# Fitting a helical minibinder to the sheet and loops of a Dabb family protein

The site on this Dabb family protein from Actinomycetes posed a mixed chemical problem. Its strands exposed hydrophobic side chains, while the neighbouring loops offered charges, a methionine and backbone groups able to form hydrogen bonds. A binder had to cover the greasy surface without leaving buried polar groups unpaired.

Target sequence: MLRHIVLVKSDHPEVEKVLNDLPSLIGQVPGLVEVTVAQDHGSMNRGYDRLFILDFDGPDSLAGWDVHPVHTPIRDTLLALAELIVFDIEAGGDLRQSTPGATHGATEV

Starting 73-residue minibinder: MTLEELEEFVERKYRYFRNIGLNPEEVFKVLSRLARILYKDENPSPEEEKELIKEVKRISERAEREFEEEEAR

Co-folded model of the target and the binder:
Amino acid sequence: MLRHIVLVKSDHPEVEKVLNDLPSLIGQVPGLVEVTVAQDHGSMNRGYDRLFILDFDGPDSLAGWDVHPVHTPIRDTLLALAELIVFDIEAGGDLRQSTPGATHGATEV
Amino acid sequence: MTLEELEEFVERKYRYFRNIGLNPEEVFKVLSRLARILYKDENPSPEEEKELIKEVKRISERAEREFEEEEAR
């Protein structure tokens, strides 16, 4: 199991629309097992008050997500309108290094 | 960031991440990186980073004991 976790900072309503539509990816994206969308109502979040988690059954499925046609508009919207912090956590593995605003060479959103 | 601010940050976010379904190891990894990114915006020395991670671990272990006690009630 691989957990793709993204914290999101944005005021844009289009970002909110993207986040609220993420559960519909179940059944569209091969190997996507679970989608979580949450809001942090607490203090000390520095504006990163939204989160989503995409749980994949393995790294091949995450790689498929990276190139899936439905991913491109989602990634483009989030990179254009939000600040992001990305975590990829493998079962018993280390965090992958990620930065907000990943470049064209990085497909980790 | 003061030790008091770090404790409040870790305790609140530990509960948040546990409640949305991260396990203790996952939460510690996330909070260690968030503490560095969000609450240490200077160029810290390797020693300062190591001390930060050690404090996040200590507070996270306390927070997990409290989380488990609440689940047991």
């Amino acid at each position: 199991m691989l957990r793709h976790i993204v914290l999101v900072k944005s005021d844009h309503p289009e970002v909110e629309k993207v986040l609220n539509d993420l559960p519909s990816l179940i059944g569209q994206v091969p190997g996507l097992v679970e989608v979580t969308v949450a809001q942090d109502h607490g203090s000390m979040n520095r504006g990163y008050d939204r989160l989503f988690i995409l749980d994949f059954d393995g790294p091949d499925s995450l790689a498929g997500w990276d190139v899936h046609p439905v991913h491109t508009p989602i990634r483009d919207t989030l990179l254009a309108l939000a600040e992001l912090i990305v975590f990829d956590i493998e079962a018993g593995g280390d965090l992958r290094q990620s930065t907000p605003g990943a470049t064209h060479g990085a497909t980790e959103v | 960031m003061t030790l008091e601010e770090l404790e409040e940050f870790v305790e609140r976010k530990y509960r948040y991440f546990r409640n949305i379904g991260l396990n203790p190891e996952e939460v510690f990894k996330v909070l260690s990186r968030l503490a560095r990114i969000l609450y240490k915006d200077e160029n810290p020395s390797p020693e300062e980073e190591k001390e930060l991670i050690k404090e996040v671990k200590r507070i996270s272990e306390r927070a997990e004991r409290e989380f488990e006690e609440e689940e047991a009630r």

All structures and outcomes here were computed, not measured.

At the start, binder helix 1 lay against target Q39, D40, S43 and M44 and reached the sheet at L7 and L51. Helix 2 crossed target I85, F87 and I89 and ended beside R46 and Y48. Each design was made from the running best, initially this starting sequence, and all mutations were in the binder.

## Design 1: K13R and R33N

When K13R and R33N were introduced, the prediction was far looser binding. In helix 1, K13 had formed a salt bridge with target D40, hydrogen-bonded to the S43 backbone and touched M44. In helix 2, R33 had bonded to the target V86 backbone and rested on F87. The variant could not be placed reliably. Asparagine may have been too short to reach the strand, but neither mutation was tested alone.

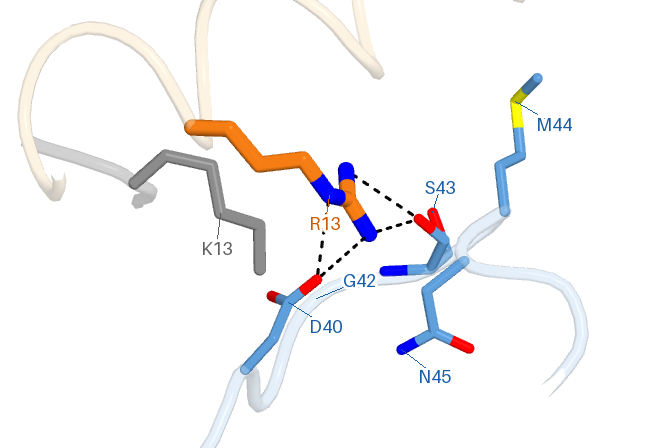
K13R near target D40, S43 and M44, with the old side chain gray, the new one orange and target residues blue. In every panel, a dashed line is a polar contact in that particular model; the text follows the consensus of the predictions, so the two can differ.

## Design 2: E8F

Next came E8F, which greatly diminished predicted binding. Both glutamate and phenylalanine lay against target M44 from helix 1, and binder K13 even gained a contact with target N45. The contacts did not explain the loss.

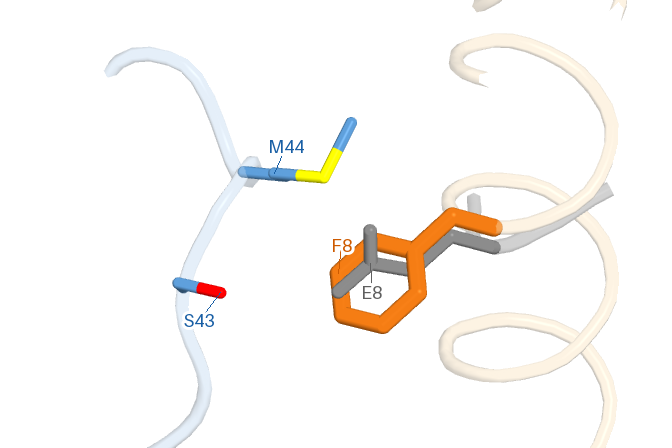
E8F beside target S43 and M44.

## Design 3: Y16N

The Y16N variant was predicted to be a far worse binder than the running best. The helix 1 tyrosine had lain across target Q39 and D40, and without it no dependable binding mode emerged. A small amide probably could not replace the ring's broad packing surface.

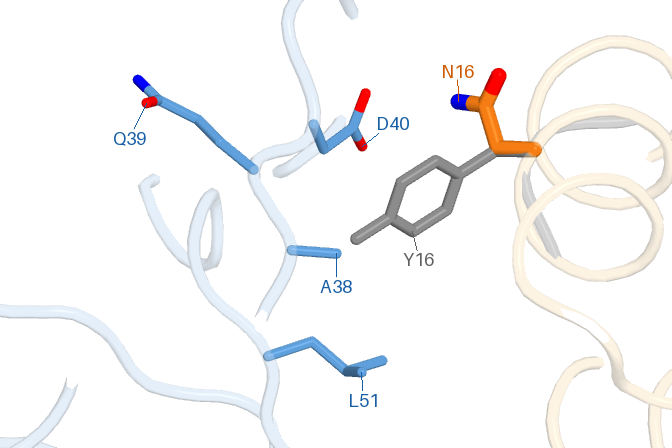
Y16N laid onto the earlier design's pose, near target Q39, D40 and L51.

## Design 4: G21E and Y39D

With G21E and Y39D, the modelled grip loosened drastically. G21, in the loop after helix 1, had made a backbone hydrogen bond to target R3. Binder Y39 had bonded to the target M44 backbone and packed against M44 and R46. The new complex was too uncertain to read. Losing glycine may have strained the turn, or aspartate may have been costly to bury.

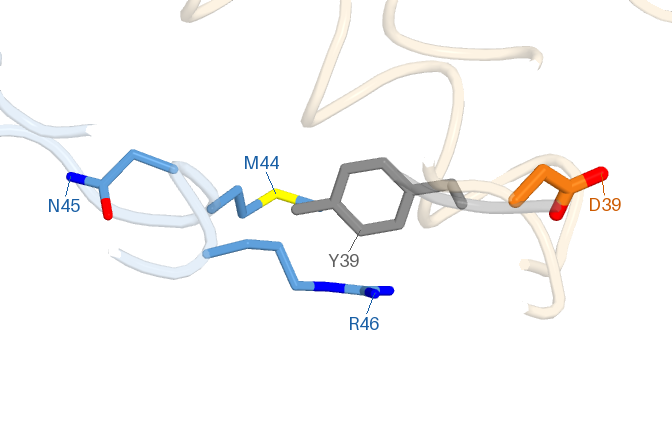
Y39D superimposed on the earlier design's pose, beside target M44, N45 and R46.

## Design 5: R12Q and Y39F

The model estimated that R12Q with Y39F boosted binding, and both were carried forward. In helix 1, R12 had only grazed target S43, whereas Q12 packed against G42 and hydrogen-bonded to both the backbone and side chain of S43. At the end of helix 2, F39 lost the tyrosine's bond to target M44 and held no consistent contact in this model. Binder R33 also picked up target L95. Glutamine's amide, well suited to a polar loop, seemed the likely contributor, but no variant isolated it.

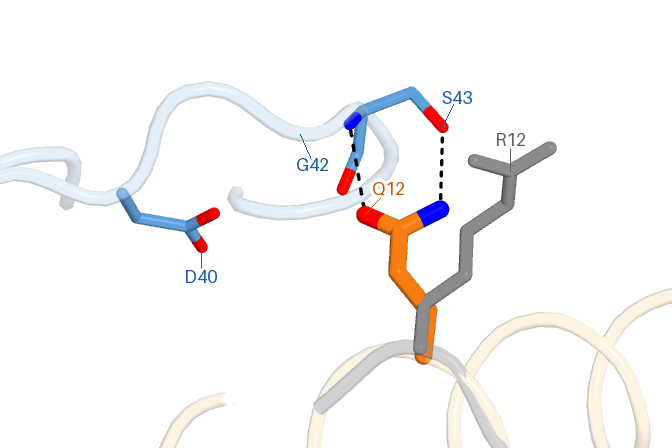
R12Q beside target D40, G42 and S43.

## Design 6: F17M and E42R

Grafting F17M and E42R onto the running best severely loosened its predicted grip. F17 had sat on target L7 and L51, while methionine merely brushed L7. Binder loop position 42 made no lasting contact in either form. Helix 2 contacts shifted too, with binder K29 losing a bond to the target G93 backbone. Poorer coverage of the sheet was the simplest reading, although the charge reversal could have contributed.

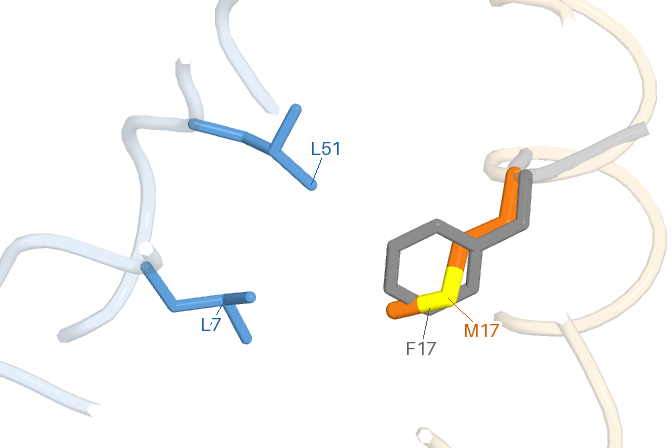
F17M with target L7 and L51.

## Design 7: Q12R and E26R

Introducing Q12R and E26R gave much looser computed binding. The first removed the glutamine that had bonded to target S43. The second removed a helix 2 glutamate that had paired with target R3 and touched I89. No trustworthy pose remained, so repulsion between the new R26 and target R3 was only a plausible inference, confounded by the reversion at 12.

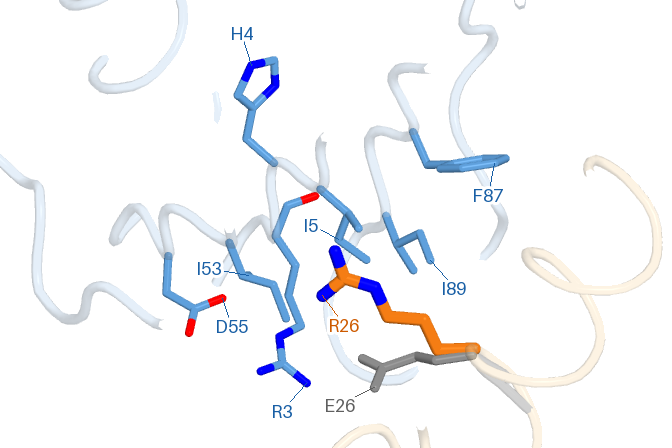
E26R laid onto the earlier design's pose, near target R3, I5 and I89.

## Design 8: Y16E and R33F

Y16E and R33F were examined together, and predicted binding fell steeply. Binder Y16 had covered target Q39 and D40, and binder R33 had lain along target F87 and L95. The variant's placement was unresolved. As with Y16N, the ring at 16 was gone, and a carboxylate near target D40 may have added repulsion. The share due to R33F was unknown.

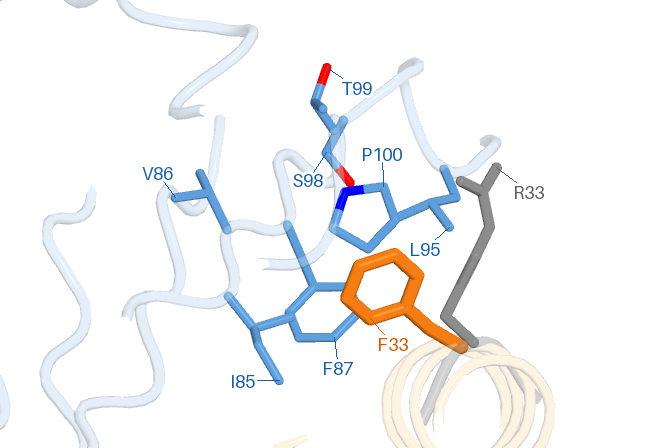
R33F overlaid on the earlier design's pose, near target F87, L95 and S98.

## Design 9: D41E

The D41E variant was predicted to bind about as well as the running best and was not kept. This loop aspartate had only skimmed target R46, and glutamate found no regular partner. Contacts from binder R33 and I37 to target L95 and P100, respectively, disappeared at no evident cost.

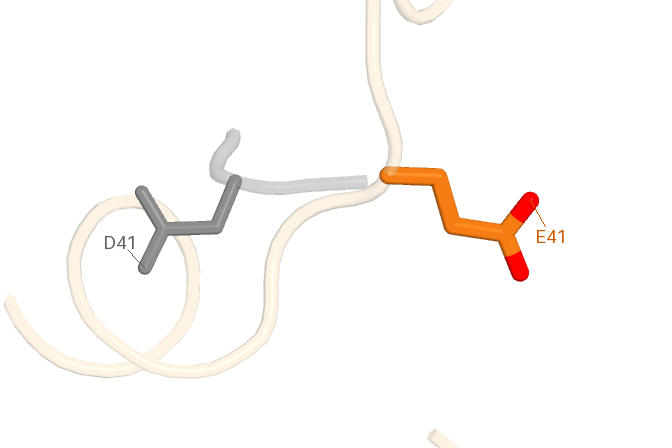
D41E, with the old binder laid onto the new pose and no target residue close enough to draw.

## Design 10: F9M

The modelled grip of the F9M variant loosened. Position 9 in helix 1 still met target M44, but binder L34 lost target I85 and binder I37 lost target P100, although binder R33 regained its bond to target V86. The rigid ring may have helped seat the helices in a way that flexible methionine could not.

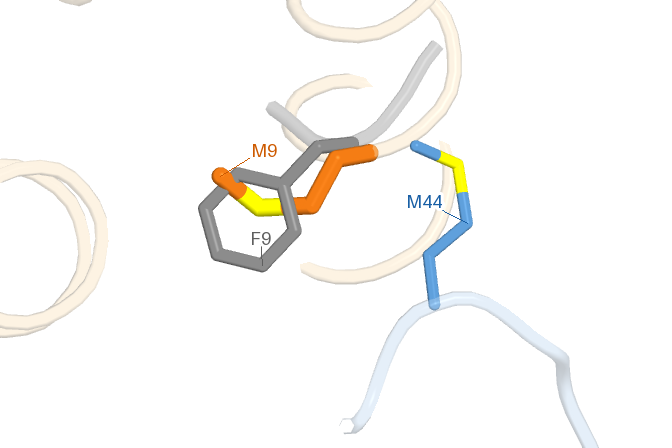
F9M against target M44.

## Design 11: L38F

By the model's estimate, L38F strengthened binding, and it joined the running best. Near the end of helix 2, leucine had packed against target R46 and bonded to it through the binder backbone. Phenylalanine kept both interactions and also reached target N45 and Y48. Its larger, flat face probably fitted this loop better, and the gain came despite lost contacts with target L95 and P100 elsewhere.

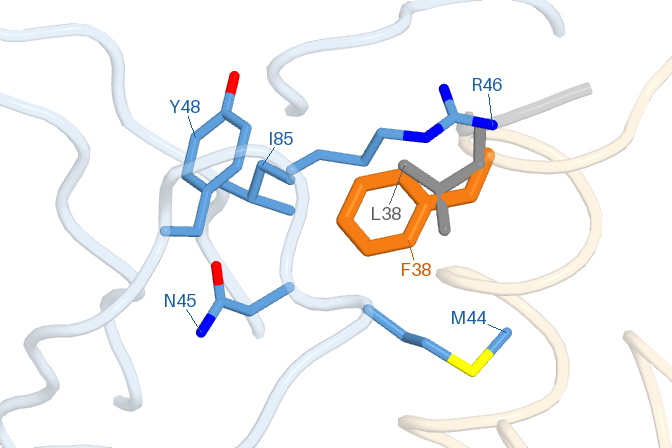
L38F among target N45, R46 and Y48.

## Design 12: I20F and L22Q

Adding I20F and L22Q to the running best weakened its predicted grip. I20 had touched target L51, and F20 spread further over T36, A38 and I53, with a backbone bond to R3. However, loop residue L22 had rested on target I5, which glutamine hardly reached. Target R3 also lost its hydrogen bond with binder G21 and its salt bridge with binder E26. Disruption around the turn apparently outweighed the extra packing, though either mutation could have caused it.

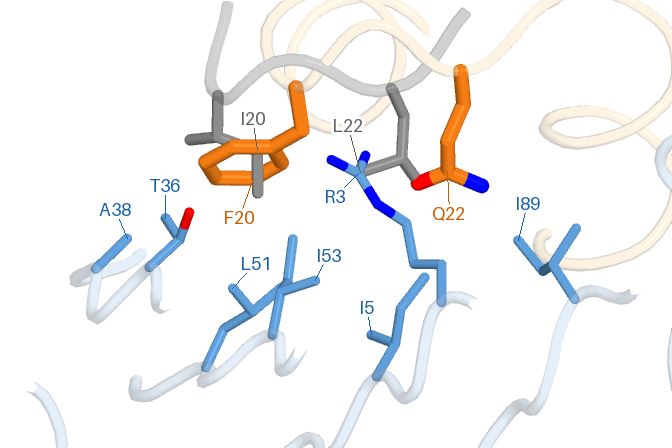
I20F and L22Q near target R3, I5, T36, A38, L51 and I53.

## Design 13: E26D

With E26D introduced, the model showed looser binding. Aspartate kept the charge and the contact with target I89 but lost the salt bridge to R3, and binder L22 came away from target I5. Being one methylene shorter, it probably could not reach the arginine.

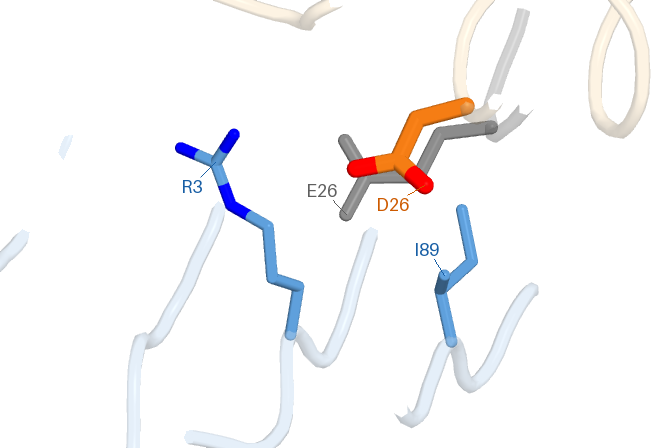
E26D with target R3 and I89.

## Design 14: F38W

When F38W was examined, predicted binding was essentially unaffected. Tryptophan preserved the contacts with target N45, R46 and Y48 and added I85, while binder Q12 lost its packing against target G42. The larger ring seemed tolerated without net benefit, so F38 stayed.

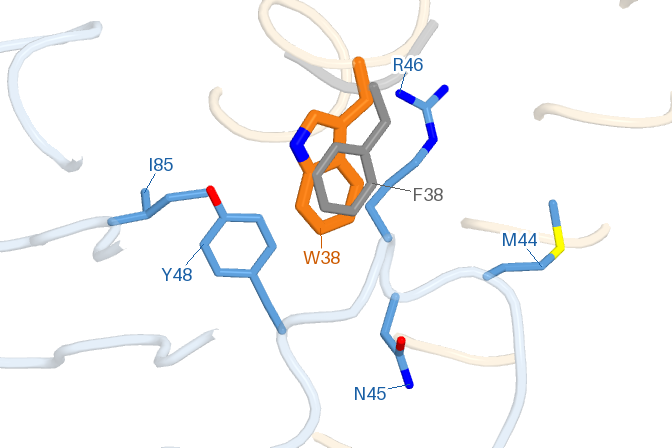
F38W among target N45, R46, Y48 and I85.

## Design 15: E8I

The E8I variant was computed to be about as good a binder as the running best, and E8 was retained. Isoleucine touched target M44 as glutamate had. The earlier E8F penalty therefore may have reflected the ring's bulk or shape more than the lost charge, although the background sequence had since changed.

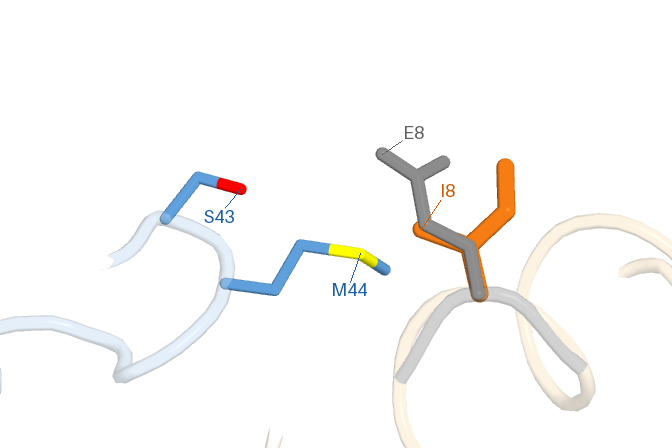
E8I beside target S43 and M44.

## Design 16: E25H

The predicted grip of the E25H variant neither tightened nor loosened appreciably. In helix 2, E25 had scarcely reached target G92 and G93. Histidine bonded to the G93 backbone, but binder K29 lost its own bond to that residue. One hydrogen bond apparently replaced another, and the mutation was not kept.

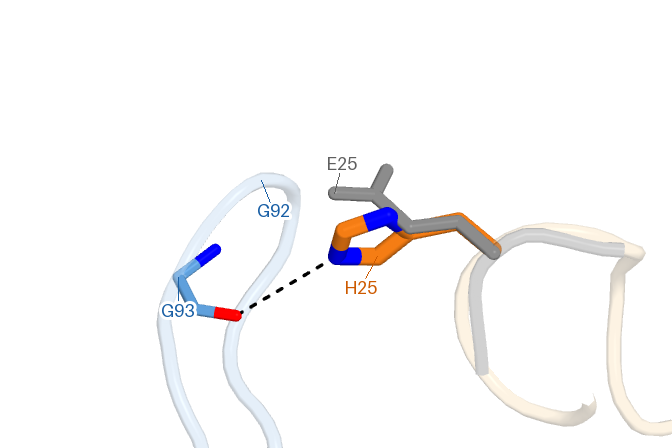
E25H next to target G92 and G93.

## Design 17: F9Y and K29T

The model estimated that F9Y with K29T left binding about the same, and neither was carried forward. Tyrosine still lay against target M44, and threonine reproduced lysine's bond to the target G93 backbone and its contact with L95. Binder K13 gained target M44, while binder F38 lost target N45. Set beside F9M, this was consistent with a preference for a ring at 9.

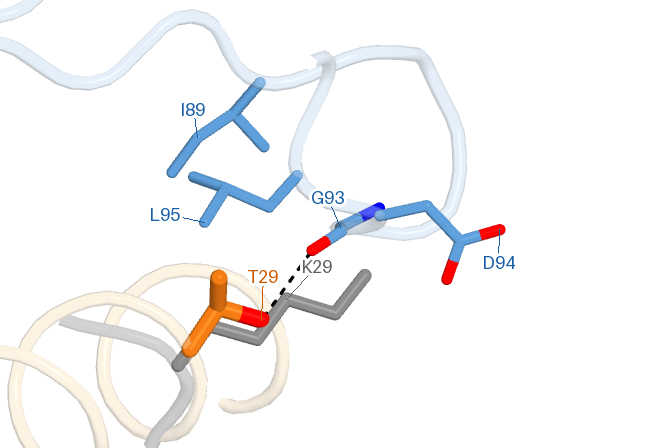
K29T near target G93, D94 and L95.

## The final design: R12Q, L38F and Y39F

Design 11 was the overall best, with far better predicted binding than the start. Its interface was modelled with confidence, and in that complex binder F39 did rest against target M44.

Final sequence: MTLEELEEFVEQKYRYFRNIGLNPEEVFKVLSRLARIFFKDENPSPEEEKELIKEVKRISERAEREFEEEEAR

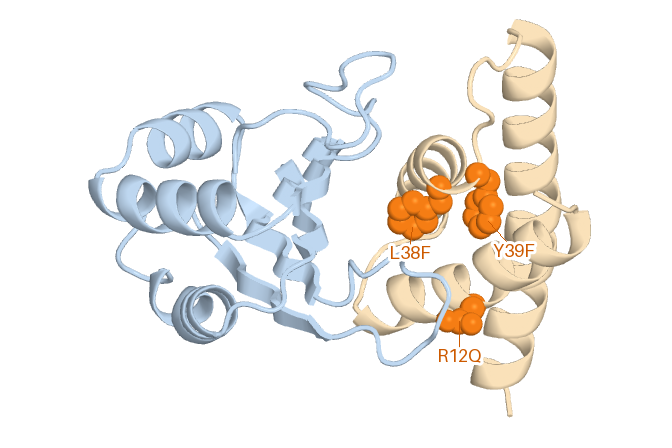
The whole final complex, with the target pale blue, the binder pale orange and the side chains changed by R12Q, L38F and Y39F as orange spheres.

## What this target wants from a binder

Along the target loop from D40 to Y48, the predictions favored aromatic binder residues at 9, 16 and 38, with phenylalanine sufficient at 38. Beside them, the best design placed K13 against target D40 and Q12 against target S43, although glutamine's benefit was seen only together with F39.

Over the sheet, they favored keeping the hydrophobic cover of binder F17, I20 and L22, which V30, L34 and I37 completed without being tested. Target R3 was best served by a full-length glutamate at binder 26, alongside the backbone of binder G21.

The predictions argued against shortening E26, removing the rings at 9 or 16, and putting phenylalanine at 8. Paired mutations also cast suspicion on reversing the charge at 26 or altering binder K13, F17, R33 or the turn from 20 to 22, and on aspartate at 39. Extra contacts brought no predicted gain when they displaced existing hydrogen bonds or salt bridges.